Client: My target is an actinomycete class I SAM-dependent methyltransferase: MSATVPRSDEASPWRAGPYSDAVRSGCSPLFLRRADGRLLPLDVERWCAGADGADMTVLQRCEEAVLDIGCGPGRMLVALSQLGHSTLGIDVSPAAIARALRSGGRALHRCVFGDVPNEGRWGTALLMDGNVGIGGNPGTLLERVAEIVVPGGLLLAEAAPTDVDERFQVRIESGYGEGGASFPWAQVGISALAREARSAGWQDIEQWSSHGRSFIALRSTPRAT

The starting nanobody, numbered sequentially along its chain, is: EVQLVESGGGLVQPGGSLRLSCAASGVTTEDNVLGWFRQAPGKGREFVATHIRLKNSSRTNYADSVKGRFTISRDNAGNSVYLQMNSLRAEDTAVYYCLFHERPSRGGIFGKYYWGQGTQVTVSS

Co-folded model of the target and the binder:
Amino acid sequence: MSATVPRSDEASPWRAGPYSDAVRSGCSPLFLRRADGRLLPLDVERWCAGADGADMTVLQRCEEAVLDIGCGPGRMLVALSQLGHSTLGIDVSPAAIARALRSGGRALHRCVFGDVPNEGRWGTALLMDGNVGIGGNPGTLLERVAEIVVPGGLLLAEAAPTDVDERFQVRIESGYGEGGASFPWAQVGISALAREARSAGWQDIEQWSSHGRSFIALRSTPRAT
Amino acid sequence: EVQLVESGGGLVQPGGSLRLSCAASGVTTEDNVLGWFRQAPGKGREFVATHIRLKNSSRTNYADSVKGRFTISRDNAGNSVYLQMNSLRAEDTAVYYCLFHERPSRGGIFGKYYWGQGTQVTVSS
């Protein structure tokens, strides 16, 4: 199928059946298969469970209002709502959005690189669960998120637990074989994420670890150019 | 400055009941959250229940594991929160922490979370 005639986000690999099935079920194994043959497991079980102690370290740093980018089935949205925050999730998977809504979260089917509601007015954006990899270029994503938050707004992001800085092509793969088309992805540890963030107009204000997961708090700064 | 004083923990047999209390002082906002988290040995803090007070309403929220057994309530002044824990199970054994959270104002001002010192609940035969 040609992706050049009529362009739409329906070609997104995150709309693919294996991803949708895994999110719908909450228990199906899912992976990103790298072009070099390595597998990156996707922690669908964590996405579909309630927010845990590591997630709480992120939640308690949020400022109003909170946008969860790549919200998946909505675990952070539900937790934010239970803590009295105003929040919205965005995701490109209709199945993820459907599950987030059933769990009581507020979520919309949107791409972070497209039109985002209340752009420029969000107090906090979240990039959890490896979502800094969206688009395959963390620098570009971080620049985009800086447009979404208020001036001086907050980004709370999860980095890979190891010292990596890799960009690659992947496919979504279930336990039953190859999934959809290849797409760009990235995996960055805390040092690489901090470097990309500074270059994209963010000030690194705090880094921390919890239960083997690594996080960074970033404050948007006025861009010189 | 907000201060939280917790009480009501203790040792109880499976199937028993306890009532936790948390008194908040220094509260200056009408829109706020009072609630309870717990931490079992070797685990992170997990959500138990919140009472969200809003200008014209309130909401309560519960973790799935405690729904139907635990009830959160506030006194009339709204500065104390209670957790009635019924039908206690061994897996409810944890340190229970009171949480207070002022709703963050618009414009990016930090909302601040306040925690109590914790009170031990032990469910054992």

Where does it sit?

Consultant: Against the target's helical residues M56, Q60 and S81 to L83, and loop residues E63, E64, G84 and H85, using CDR2, CDR3 and framework side chains. All structures and binding outcomes here are computed, with none measured.

Client: Binder K112, in CDR3, has no steady target contact. What would you anticipate from K112Y?

Consultant: A large predicted decline, with no reliable docking. Lost contacts cannot explain it; the lysine may matter to the loop itself.

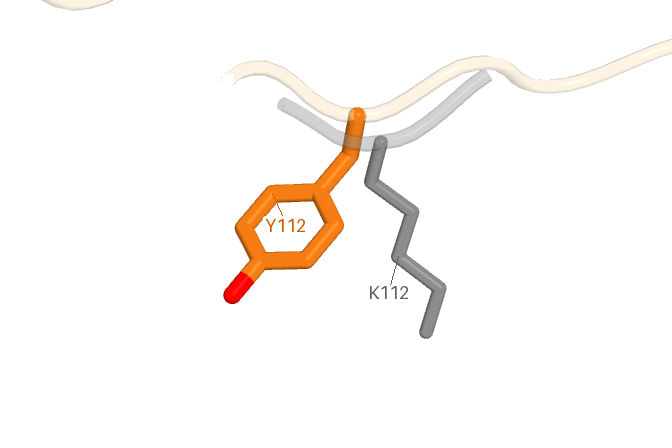
K112Y has no target residue near enough to draw; close-ups show old side chains gray, new ones orange and target residues blue. The close-ups each come from a single predicted structure, whose polar contacts are dashed; the text goes by what most predictions agree on, which may be fewer bonds.

Client: Next come R103I, R106V and Y113F together, in CDR3. R103 packs against target G84 and hydrogen-bonds to its backbone, and R106 has no stable contact. Y113 touches M56, Q60 and L83 and hydrogen-bonds to H85. Will this variant bind worse?

Consultant: No, it is predicted to bind far better and becomes the best design so far. The pose shifts: I103 rests on target G84 and H85, V106 reaches E64 and V150, and F113 loses the H85 bond but adds L59. Binder P104 and G107 gain backbone hydrogen bonds to E64 and E63, while F110 leaves E63. Nonpolar side chains may seat the loop better, though no single edit can take the credit.

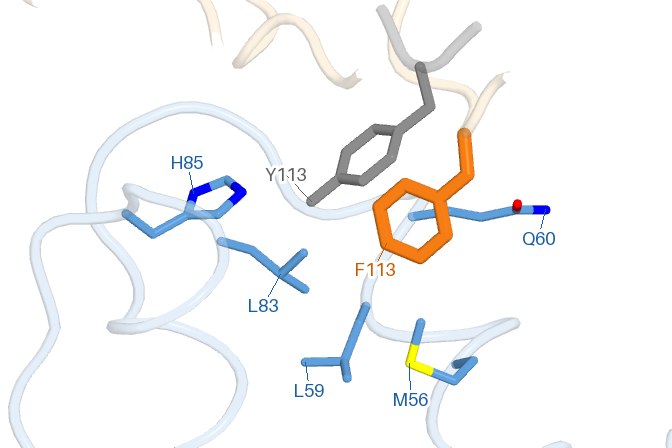
Y113F with target M56, L59, Q60, L83 and H85.

Client: In that design, CDR3's P104 lies against target E63 and bonds backbone to backbone with E64. Is P104L stronger or weaker?

Consultant: Much weaker in the prediction, with no dependable pose. Leucine may give up proline's rigidity while offering the acidic neighbours nothing.

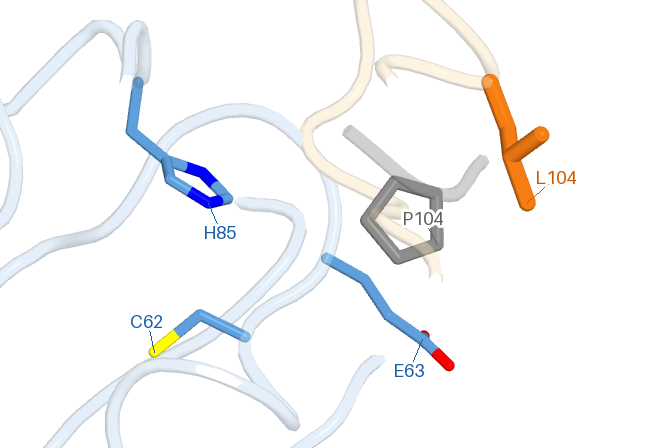
P104L overlaid on the earlier pose, with target C62, E63 and H85.

Client: Binder R59, in CDR2, hydrogen-bonds to target S81's backbone. In CDR3, H101 grazes Q60, L83 and H85, and G111 grazes Q60. R59H, H101N and G111H together would impair recognition: true?

Consultant: True, and severely: the prediction finds no convincing placement. Histidine may be too short to reach S81, but the three effects cannot be separated.

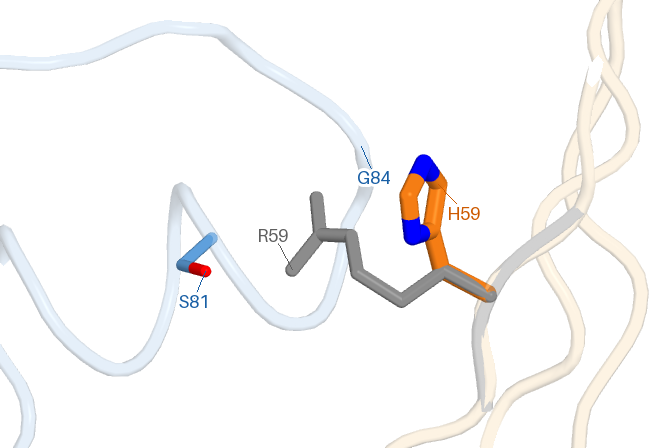
R59H overlaid on the earlier pose, with target S81 and G84.

Client: Binder I103 rests on target G84 and H85. Does I103T beat the best design so far?

Consultant: No, it is a far poorer predicted binder, without a settled pose. Threonine is also branched but is smaller and more polar, suggesting that nonpolar bulk matters here.

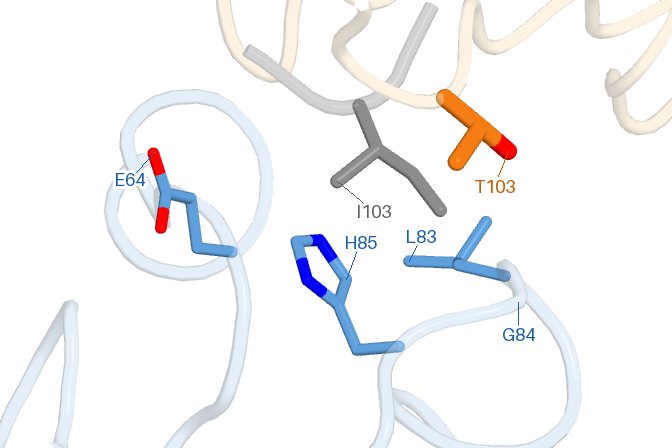
I103T with target E64, L83, G84 and H85.

Client: Binder G111 only brushes target Q60. What do you expect from G111R?

Consultant: A steep predicted decline, leaving the docking uncertain. There may be no room for a long side chain.

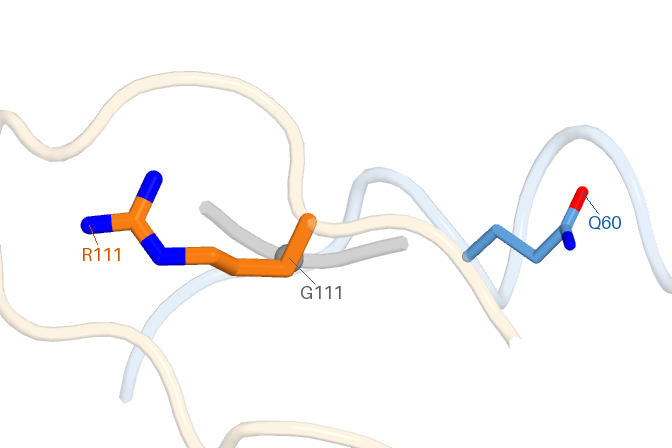
G111R with target Q60.

Client: Will G111V, a smaller replacement for that glycine beside Q60, bind worse?

Consultant: Yes, far worse by prediction, with no trustworthy pose. Even valine may crowd the spot, or the loop may need backbone angles that glycine adopts most easily.

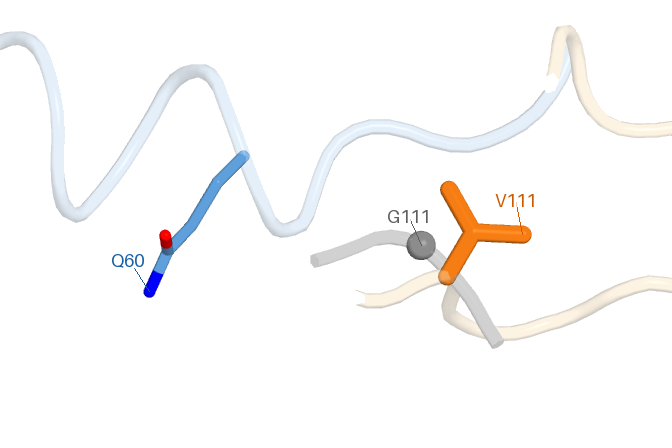
G111V overlaid on the earlier pose, with target Q60.

Client: Binder V106 sits against target E64 and V150. Is V106R, restoring the original residue, stronger or weaker?

Consultant: Much weaker, as modelled, and no clear pose emerges. This isolates one of the three earlier edits and supports valine here. Compact packing against V150 seems more useful than a positive charge near E64.

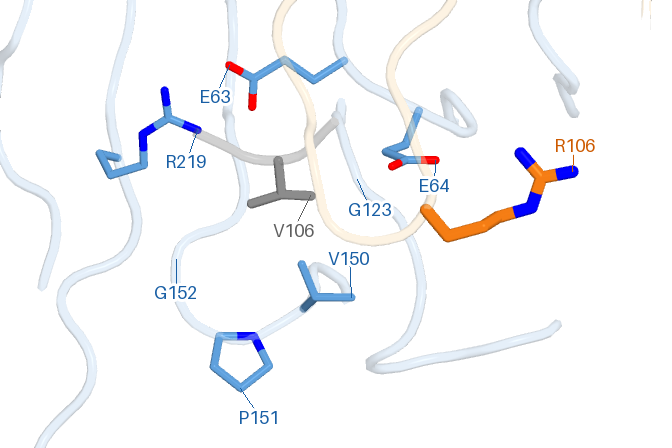
V106R overlaid on the earlier pose, with target E63, E64, G123, V150 and R219.

Client: Back to binder G111 and its light touch on Q60. Would G111T impair recognition?

Consultant: Yes, predicted recognition falls sharply, with no firm docking. Charged, nonpolar and polar replacements all fare alike, pointing to glycine's size or flexibility.

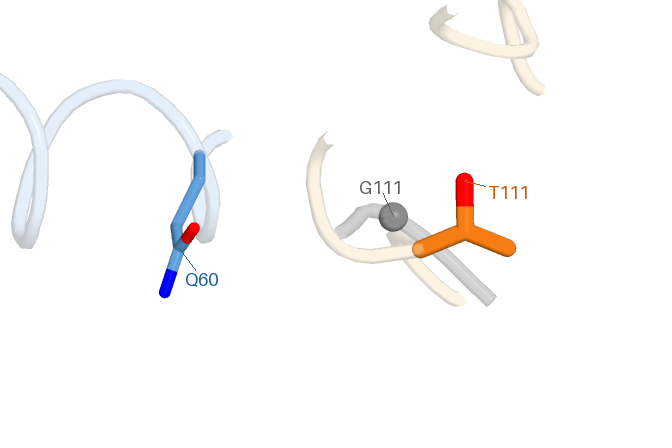
G111T overlaid on the earlier pose, with target Q60.

Client: In CDR3, L99 skims target L83, H101 skims Q60, L83 and H85, and F113 contacts M56, L59, Q60 and L83. Do L99F, H101Y and F113Y together make a better binder?

Consultant: No, a far poorer one computationally, lacking a credible pose. Three enlarged side chains may overfill the area around L83, but none can be singled out.

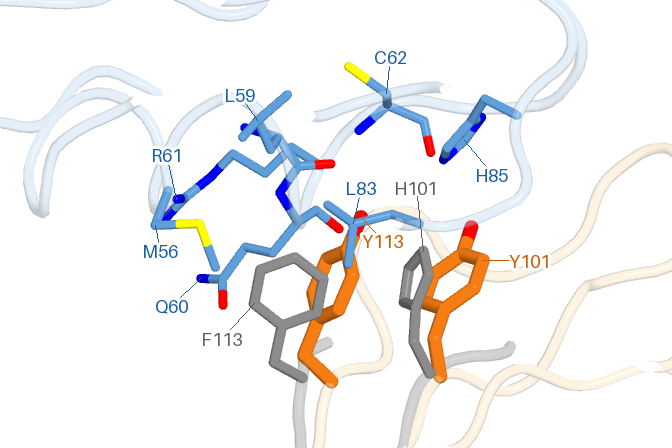
F113Y and H101Y overlaid on the earlier pose, with target M56, L59, Q60, L83 and H85.

Client: What would you anticipate from L99H alone, given the leucine's marginal contact with target L83?

Consultant: A large predicted decline, with the placement unresolved. Leucine may support CDR3 from beneath in a way a polar ring cannot.

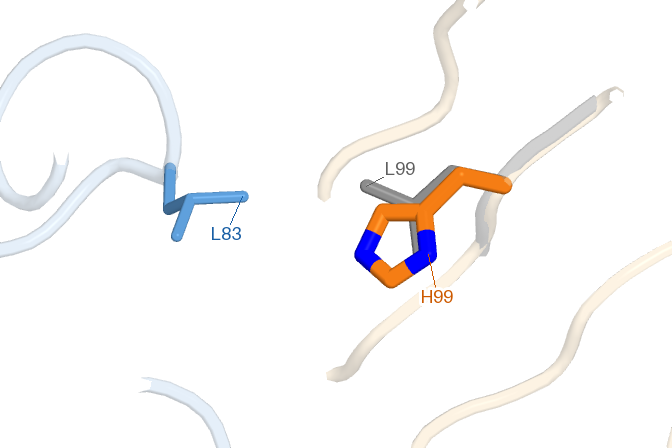
L99H overlaid on the earlier pose, with target L83.

Client: Binder H101 lightly meets target Q60, L83 and H85. Will H101K bind worse?

Consultant: Yes, much worse in the model, which cannot place it reliably. A flexible, charged chain may fit this partly nonpolar spot less well than histidine's ring.

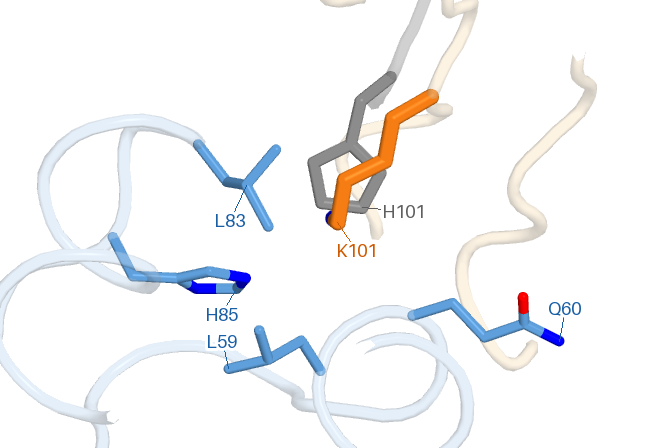
H101K with target L59, Q60, L83 and H85.

Client: Binder P104 has its E63 contact and its backbone bond to E64. Is P104R stronger or weaker?

Consultant: Stronger, by prediction, so it becomes the best design so far. R104 keeps the E64 backbone bond but loses the E63 packing. Binder V106 adds target G123, and F113 gains a backbone hydrogen bond to Q60. Positive charge may suit the nearby glutamates, which leucine could not offer, although no salt bridge appears.

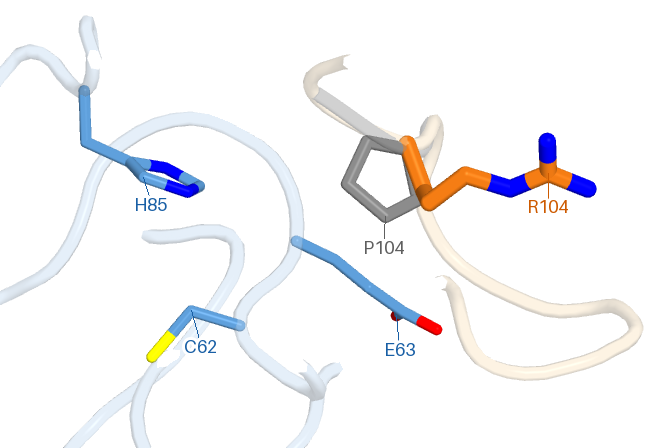
P104R with target C62, E63 and H85.

Client: CDR3's S105 just brushes target E63 and E64. S105G in this new design would impair recognition: true?

Consultant: True, the predicted loss is large and the pose uncertain. Glycine might loosen the stretch that bonds to those glutamates.

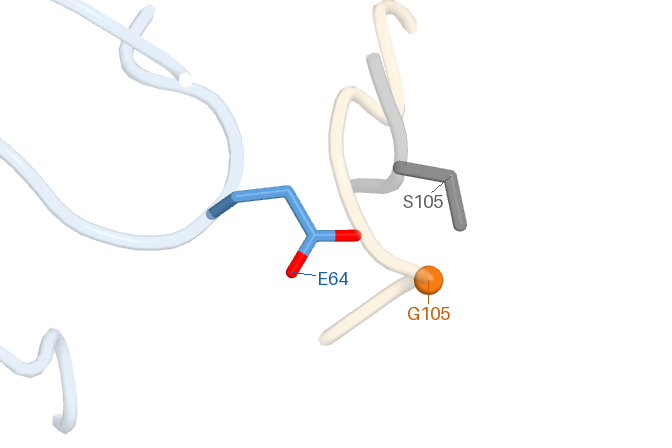
S105G overlaid on the earlier pose, with target E64.

Client: CDR1's V33 grazes target L83, while CDR3's G111 grazes Q60 and R61, and K112 grazes Q60. Do V33A, G111T and K112Y together improve on the best design so far?

Consultant: No, predicted binding is far poorer, with no dependable docking. G111T and K112Y each fare badly alone in earlier designs, so V33A's own effect is unknown.

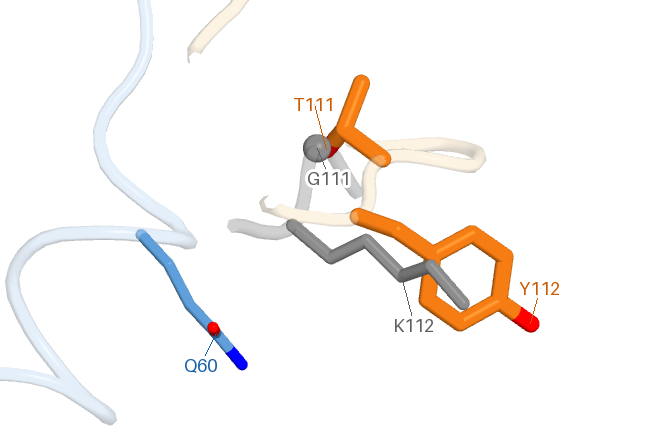
G111T and K112Y overlaid on the earlier pose, with target Q60.

Client: Binder R104 bonds backbone to backbone with target E64. What do you expect from R104E?

Consultant: A large predicted decline, without a settled pose. Glutamate could make the same backbone bond, so repulsion from E63 and E64 is a plausible cause.

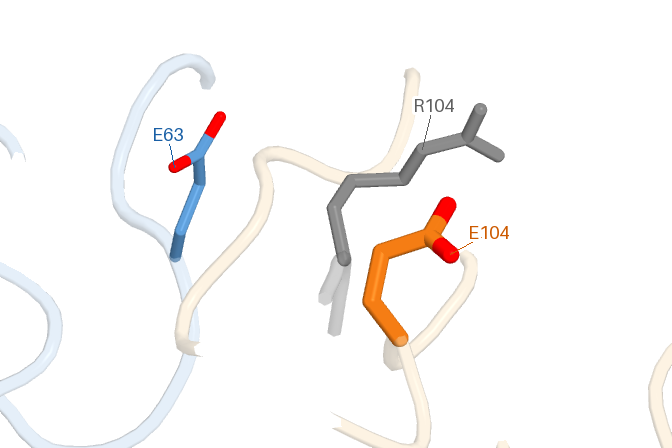
R104E overlaid on the earlier pose, with target E63.

Client: Which design is best overall?

Consultant: The one carrying R103I, P104R, R106V and Y113F, with a confidently modelled interface and far better predicted binding than the start: EVQLVESGGGLVQPGGSLRLSCAASGVTTEDNVLGWFRQAPGKGREFVATHIRLKNSSRTNYADSVKGRFTISRDNAGNSVYLQMNSLRAEDTAVYYCLFHEIRSVGGIFGKFYWGQGTQVTVSS

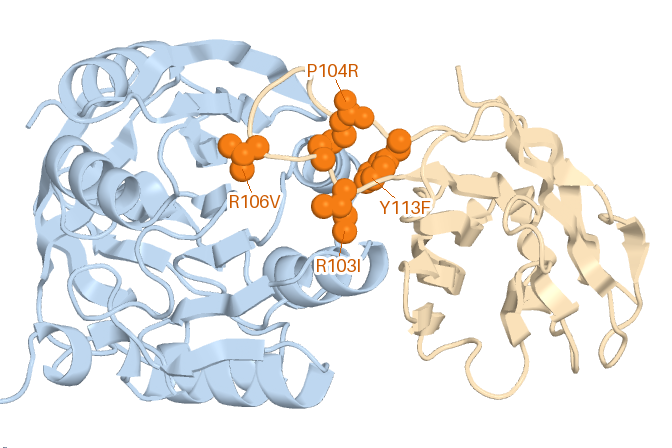
The final complex, with the target pale blue, the binder pale orange and side chains differing from the start as orange spheres.

Client: So what does this target want?

Consultant: The predictions favor nonpolar packing from CDR3: I103 on target G84 and H85, compact V106 on E64, G123 and V150, and F113 on M56, L59, Q60 and L83, though phenylalanine's advantage is never isolated. Binder R104 and G107 hold target E64 and E63 through backbone bonds, and arginine is the best residue tried at 104.

The modelled interface also rests on binder F110 against R61, L154, I205, E206 and A217, F37 and W115 against M56, F47, T50 and N61 at Q82, I52 at G84, and R59 bonding to S81. None of these is varied alone.

The predictions favor keeping binder L99, H101, S105, G111 and K112, however modest their contacts. They disfavor threonine at 103, leucine or glutamate at 104, arginine at 106, and every side chain tried at 111.